# Mutating a nanobody against a MaoC family dehydratase

The target was a MaoC family dehydratase from Chryseobacterium.

Target sequence: MIIINNFNEYRSLEGQMIGISAWHTIDQDQINRFADATLDNQWIHTDKERAEKDGPFKSTIAHGYLTLSLIPYLWKQIADVRNVKMEINYGIENLKFGDAVPVNSEVKLQAMVKSVINLRGTVKAVVEAKLLIKDHIKPAYTGDVVFLYHFKD

Starting nanobody, numbered sequentially along the chain: QVQLQQSGGGLVQAGGSLRLSCAASGRLSSLLIMGWFRQAPGKEREFVGGIVLPLNRTTYADSVRGRFTISRDDAKATVYLQMNSLKPEDTAVYYCATSKYVVAGELYDNLDIWGQGTQVTVSS

Backbone model:
Amino acid sequence: MIIINNFNEYRSLEGQMIGISAWHTIDQDQINRFADATLDNQWIHTDKERAEKDGPFKSTIAHGYLTLSLIPYLWKQIADVRNVKMEINYGIENLKFGDAVPVNSEVKLQAMVKSVINLRGTVKAVVEAKLLIKDHIKPAYTGDVVFLYHFKD
Amino acid sequence: QVQLQQSGGGLVQAGGSLRLSCAASGRLSSLLIMGWFRQAPGKEREFVGGIVLPLNRTTYADSVRGRFTISRDDAKATVYLQMNSLKPEDTAVYYCATSKYVVAGELYDNLDIWGQGTQVTVSS
């Protein structure tokens, strides 16, 4: 992972595809736990027999929002932003879901620093995120993750 | 695809200096990191030092800290390893390696583009 100590360093990465996470396997246990936590127990996610028989993917699939919610975990494998008084997950812009993610698929995050600006002491970083699925041409999603920071000086 | 061409090296007496060069076939601005490695006969390859190019941040192995310096010339698309106060134990084949991005794990692990290697021999 790349250590980023301040605004100037973060700004210097603007326009760089800075990294790719390790492969992460999304297993049925993870899907079931997310289903319970979010109260989304639809059969396509949790009912193996029905998903295989009646579903379009011949398996259960991960929730789209489960795959999105992995960003904090996967992003930490790419970048370590330090000397921060405050960090806010401000938003996600231009989010577009692509291919469904079947159970036991491997996924990895590809990240590019799209822009970094200092707004009178608040640093706004936009990181283009793409979740790749092993052996798929289309990603699970693309989107622009927006972080706000106040750095210690 | 980016290629790395190494030059420099050779025979030098202990206490001497050498500068190794690693020229990229494309711009350094298209690369994220450059690492220097060495392999002595019968030993595993070890990290010597590296640079995160957009940050101009250098890191060195403890065995060479204070003696070796990484620098660059963007116009020549070249990264240098200046080796001072050379010791017989610095004798090895030296490699440069690069990547356009970081893969998860240690920063200089699993670099995917390697130079051909340059022999450095330090006589006592």

All structures and all gains or losses in binding were computational predictions, and none was checked by experiment.

## CDR2 and the CDR3 backbone pairing

The first variant, R57P+V102F+A104G, was expected to reduce affinity sharply relative to the starting nanobody, which served as the template. In the template, binder Arg57 in CDR2 formed a salt bridge with target Glu9 and a hydrogen bond to the target's Ile3 backbone. In CDR3, Val102 paired backbone to backbone with target Ile18 and Ile20, as Ala104 did with Ile20. Proline could not supply arginine's charge or donors, but the variant had no reliable modelled complex, so the damage could not be apportioned.

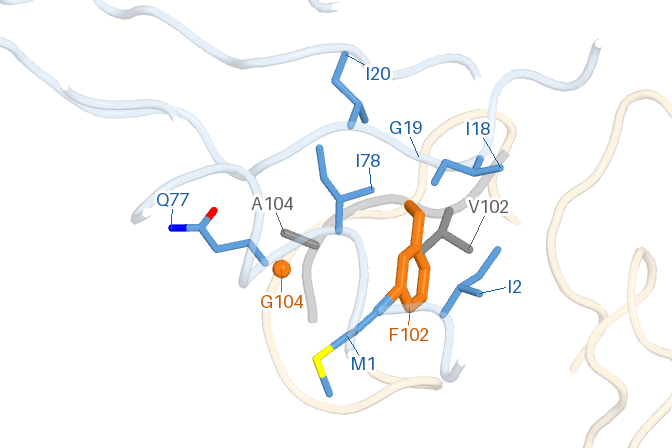
V102F and A104G near target Ile2, Ile18 and Ile20, with old side chains in gray, new ones in orange and target residues in blue. These views use one predicted model apiece and draw its polar contacts as dashes; a bond that most other predictions lack is treated as absent in the text.

R57V+A104P also gave a large predicted drop in affinity, and its placement was uncertain. Valine could not form the salt bridge to target Glu9. Proline has no amide hydrogen and restricts the backbone, so at binder position 104 it may have disturbed the pairing with target Ile20.

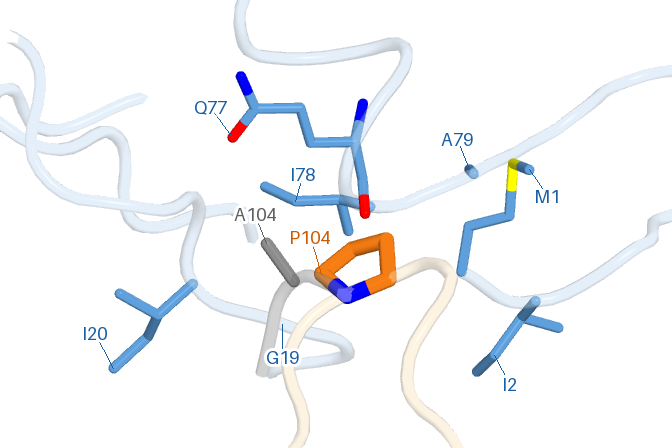
A104P laid onto the template's pose, near target Gly19, Ile20 and Gln77.

With P54G+R57N, both in CDR2, affinity was again expected to fall steeply. Binder Pro54 had rested against Leu13 in a target helix. Glycine removed that surface and probably loosened the loop, while asparagine at 57 was shorter than arginine and uncharged. No dependable complex emerged to test either explanation.

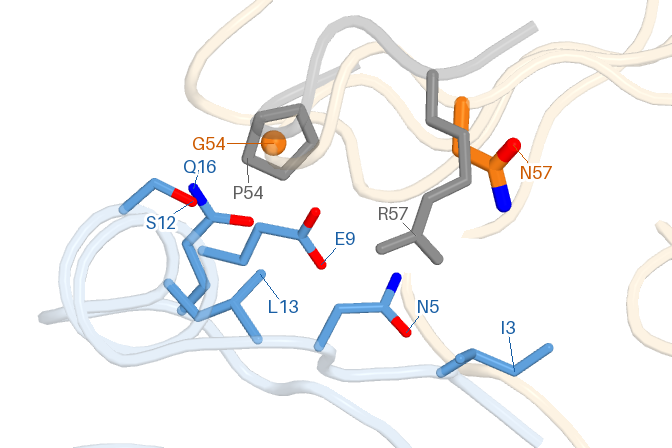
P54G and R57N beside target Ile3, Glu9 and Leu13.

P54R+V102T was expected to enhance affinity, and it became the template. Binder Arg54 kept proline's contact with target Leu13, extended along Ser12 and Gln16, and hydrogen-bonded to the backbone of Ser12 and Glu14. Arginine's long, donor-rich side chain is well suited to reaching carbonyls at the end of a helix. Binder Thr102 preserved the backbone pairing but lost valine's contact with target Ile2.

Nearby, binder Leu31 gained a backbone hydrogen bond to target Gln16, Leu32 traded target Ile2 for Gln16, and Leu55 picked up Ile2. The new bonds made Arg54 a plausible contributor, although neither mutation was tested alone.

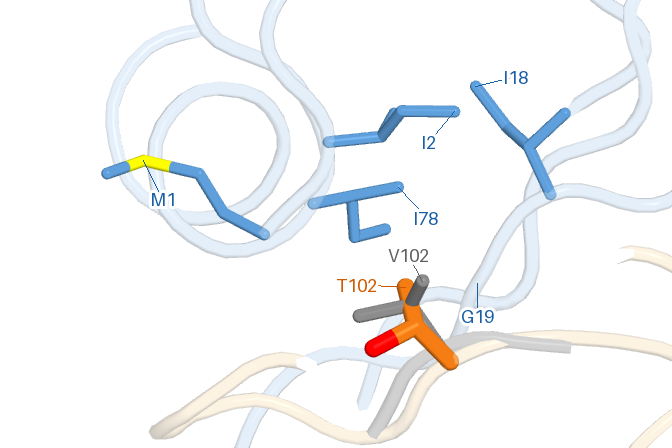
V102T among target Ile2, Ile18 and Gly19.

## CDR1 and CDR2 around target Ile2, Glu9 and Gln16

Against this template, L32M+R57Y was predicted to reduce affinity greatly. Binder Leu32 in CDR1 had lain against target Gln16 and Ile18, and the more flexible methionine may have fitted there less snugly. Tyrosine at 57 offered no positive charge for target Glu9. Both were inferences, since the variant could not be positioned reliably.

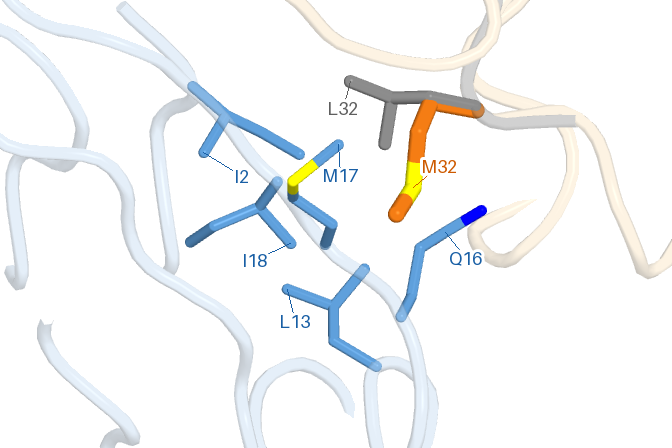
L32M overlaid on the template's pose, near target Ile2, Gln16 and Ile18.

A reduction in affinity was expected for R54L+A104N. Binder Leu54 still touched target Leu13 and Gln16, but its hydrocarbon side chain could not replace arginine's hydrogen bonds. Asn104 retained the backbone bond to target Ile20 and the contact with Ala22 while losing Ser21. Binder Leu31 and Leu32 also lost their interactions with target Gln16, as did Tyr101 with target Gly19, so the losses were spread over all three loops.

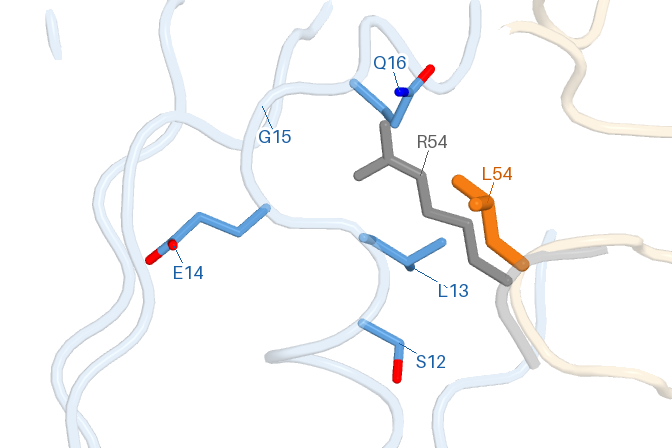
R54L alongside target Ser12, Leu13, Glu14 and Gln16.

L28T+V52I was predicted to enhance affinity, and both mutations were carried forward. Binder Val52 in CDR2 had only grazed target Ile2, whereas isoleucine, one carbon larger, settled against it and plausibly filled a small hydrophobic gap. Position 28 in CDR1 made no lasting contact as either residue. However, the backbone hydrogen bond to target Gln16 moved from binder Leu31 to Ser30, so an indirect effect of Thr28 remained possible.

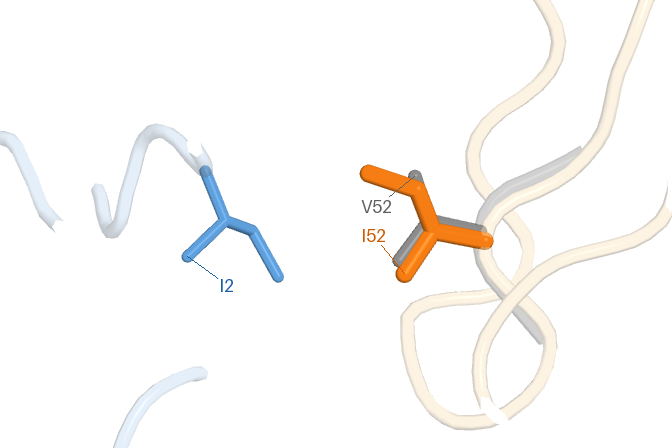
V52I next to target Ile2.

For R54N+K100L+V103Q, the prediction was reduced affinity. Binder Asn54 kept a hydrogen bond to the target's Ser12 backbone and contact with Gln16, but no longer bonded to Glu14. Binder Ser30 also lost its bond to target Gln16. In CDR3, position 100 stayed at the fringe of target Met17, and position 103 at the fringe of Met1 and Ile20. This suggested that a short polar residue at 54 did only part of arginine's job.

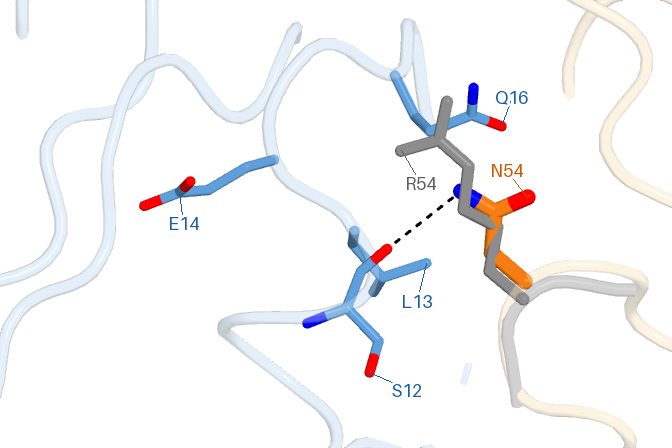
R54N with target Ser12, Glu14 and Gln16.

I52M+R57S was expected to reduce affinity by a wide margin, and it yielded no trustworthy binding geometry. Serine was probably too short to reach the target's Ile3 backbone and had no charge to pair with Glu9. Methionine also replaced the branched side chain that had fitted against target Ile2.

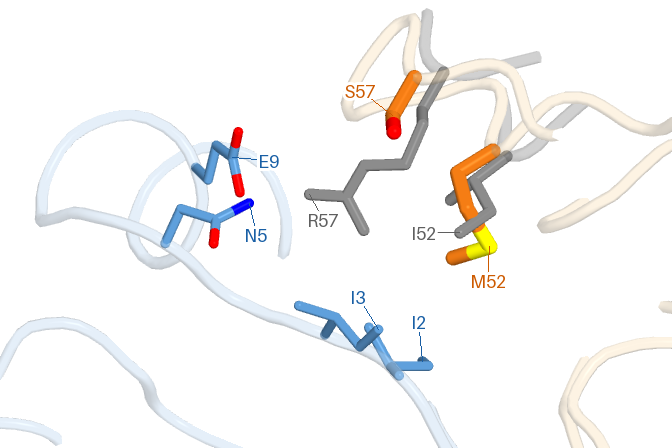
R57S and I52M facing target Ile2, Ile3 and Glu9.

R54P+T102V, which restored two starting residues, lowered the expected affinity. Binder Pro54 returned to target Leu13 without the hydrogen bonds to Ser12 and Glu14. Val102 regained contact with target Ile2 and kept the backbone pairing, but lacked the hydroxyl through which Thr102, in this template, also bonded to the target's Ile18 backbone. The polar pair was thus favored in both directions, though its members' separate contributions stayed unresolved.

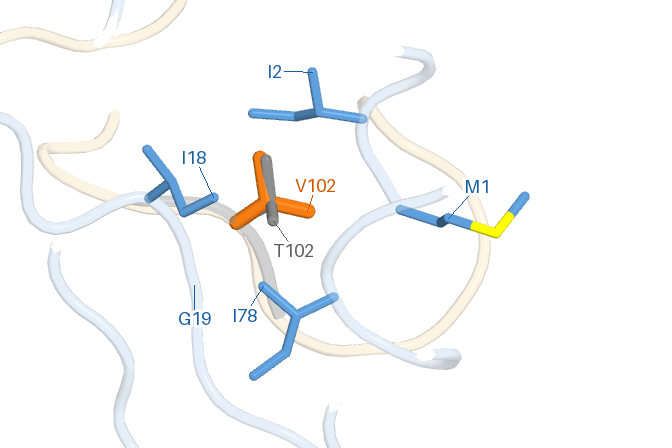
T102V near target Ile2, Ile18 and Gly19.

A severe loss of affinity was predicted for I52W+R57Y. No credible complex was obtained, but tryptophan may have been too bulky for the space beside target Ile2. Tyrosine at 57 again removed the charge that had complemented target Glu9, so the result could not establish a size limit at 52.

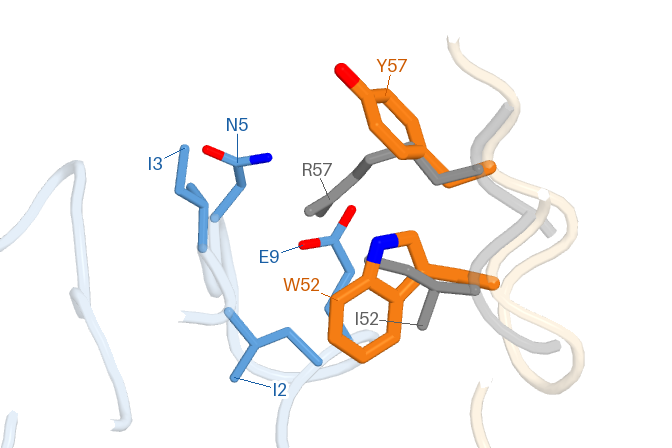
R57Y and I52W superimposed on the template's pose, near target Ile2, Ile3 and Glu9.

## The target segment from Gln16 to Ile20

The CDR1 variant L31N+L32Y was expected to reduce affinity strongly. In the template, binder Leu31 only brushed target Gln16, while Leu32 sat against Ile18. A larger ring with a polar tip may have fitted that hydrophobic spot poorly, or Asn31 may have altered the loop. The modelled complex was too uncertain to distinguish these possibilities.

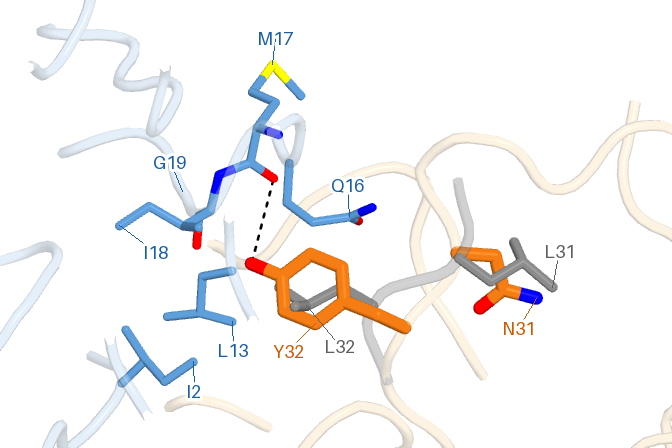
L32Y and L31N by target Ile2, Gln16 and Ile18.

L32F+R54D+Y101L likewise brought a large expected reduction in affinity, with no settled binding mode. It put another aromatic ring at binder position 32 and removed the Tyr101 ring that had covered target Met17, Ile18 and Ile20. Aspartate at 54 also presented a negative charge where arginine had donated hydrogen bonds to backbone carbonyls. Any of these could have been costly.

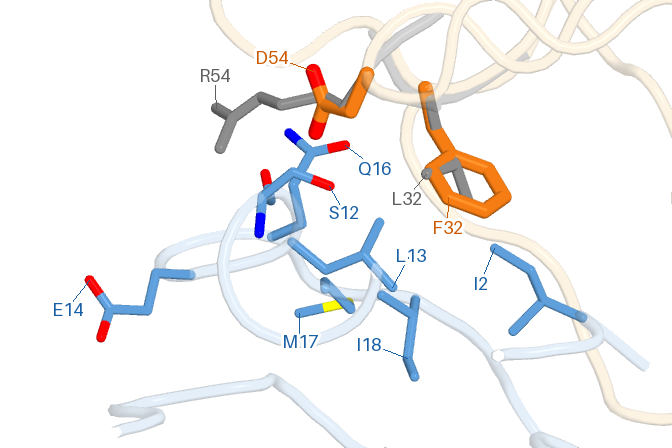
R54D and L32F laid onto the template's pose, with target Ser12, Glu14, Gln16 and Ile18.

S29A+Y101F+L107V was expected to leave affinity essentially unchanged, and the template was retained. Binder Phe101 covered target Met17, Ile18 and Ile20 as tyrosine had, suggesting that the ring mattered more than the hydroxyl. The other sites were peripheral: Ala29 lost a faint contact with target Gln16, and Val107, like leucine, only skimmed target Met1.

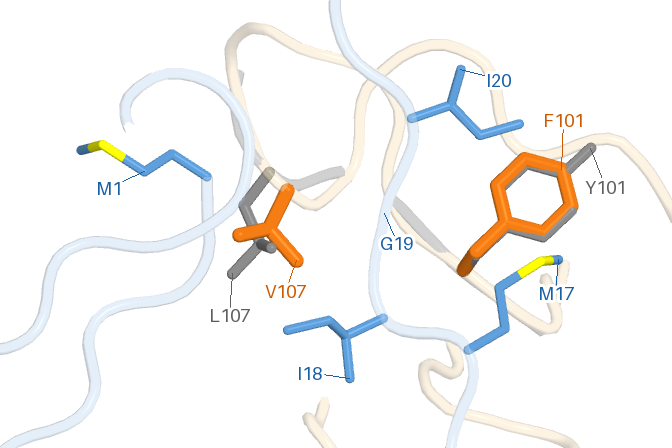
Y101F and L107V with target Met1, Met17, Ile18 and Ile20.

## The target's Glu9 helix and the flanks of CDR3

R57N+L107V was predicted to reduce affinity. Binder Asn57 made no persistent contact, giving up both the salt bridge to target Glu9 and the hydrogen bond to Ile3, while Val107 made firmer contact with target Met1. Because L107V had just appeared in a neutral variant, losing Arg57 was the likelier cause. The drop was smaller than in earlier variants lacking Arg57, so their accompanying mutations may have added to the harm.

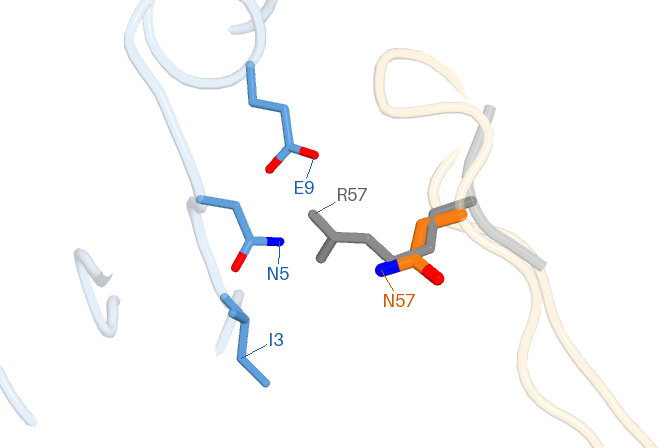
R57N opposite target Ile3, Asn5 and Glu9.

With S99A+K100F+D109E in CDR3, enhanced affinity was expected, and this variant became the template. Binder Lys100 had made only glancing contact with target Met17, whereas Phe100 hydrogen-bonded through its backbone to target Gln16. Positions 99 and 109 had no stable target contact before or after, and binder Arg54 lost its bond to the target's Ser12 backbone. These contacts did not fully explain the gain, which may have reflected a change in loop shape.

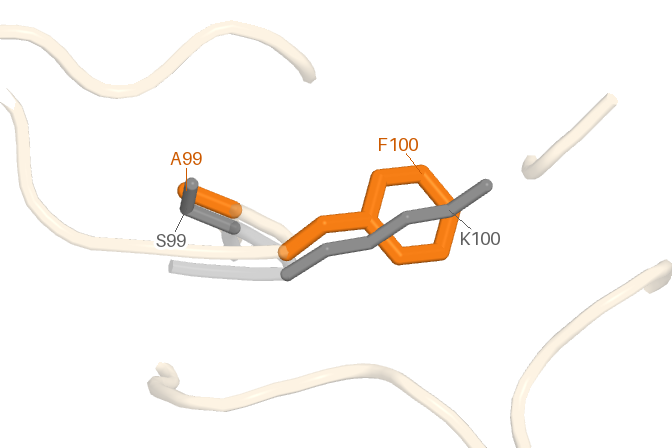
K100F and S99A, with no target residue close enough to be drawn.

S30D+L55Y was expected to reduce affinity drastically and was not kept. Binder Leu55 had nestled against target Glu9 and Leu13, where tyrosine may have been too large. Ser30 had bonded to target Gln16 through its backbone, which aspartate could in principle also do, although the added charge might have disturbed CDR1. Without a reliable complex, neither mutation could be singled out.

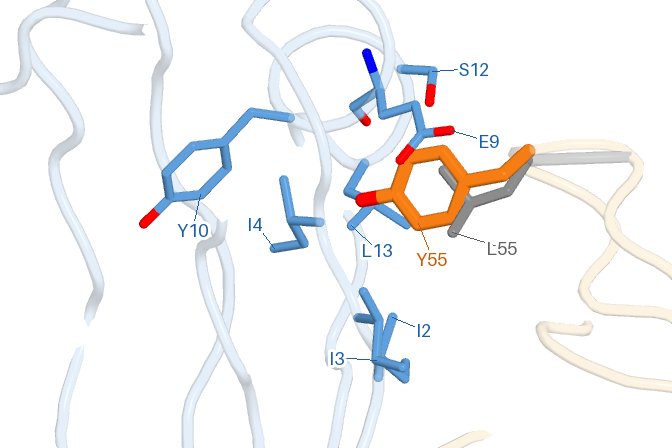
L55Y placed on the template's pose, near target Ile2, Glu9 and Leu13.

## The whole interface

The best design overall carried L28T+V52I+P54R+S99A+K100F+V102T+D109E. It had a confidently modelled interface and was expected to have far higher affinity than the starting nanobody.

Final sequence: QVQLQQSGGGLVQAGGSLRLSCAASGRTSSLLIMGWFRQAPGKEREFVGGIILRLNRTTYADSVRGRFTISRDDAKATVYLQMNSLKPEDTAVYYCATAFYTVAGELYENLDIWGQGTQVTVSS

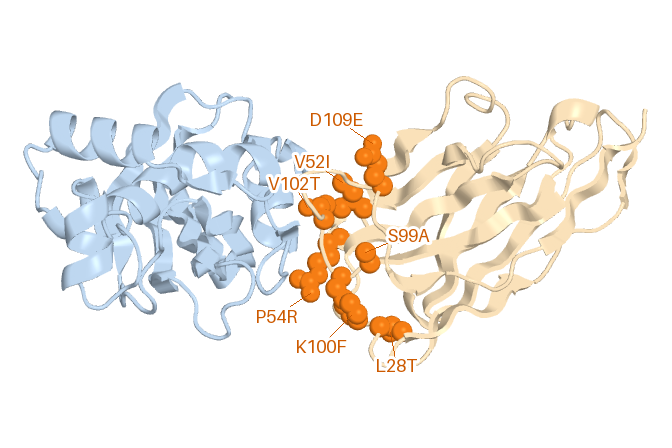
The final complex, with the target in pale blue, the binder in pale orange and side chains that differ from the start as orange spheres.

The predictions favored a binder whose CDR3 backbone paired with the target's, through positions 102 and 104 at Ile18 and Ile20 and through Gly105 at Met1. Alongside that pairing, they favored tyrosine or phenylalanine at 101 and the original alanine at 104. Threonine at 102, favored together with Arg54, both touched target Ile2 and bonded to the Ile18 backbone in the final model.

In CDR2, the preference was for two arginines: Arg57 for target Glu9 and the Ile3 backbone, and Arg54 for the target stretch from Ser12 to Gln16. Every variant that removed either had lower predicted affinity, though always with other mutations present. Medium-sized aliphatic residues at binder positions 32, 52 and 55 suited the hydrophobic surface of target Ile2, Leu13 and Ile18. The backbones of Ser30 and Phe100 held target Gln16, while Thr28, Ala99 and Glu109 came along without a demonstrated role.

The predictions argued against shortening or neutralizing either arginine. More tentatively, because the mutations came in combinations, they also argued against aromatic bulk at 32, 52 or 55, removing the ring at 101, and glycine, proline or asparagine at 104.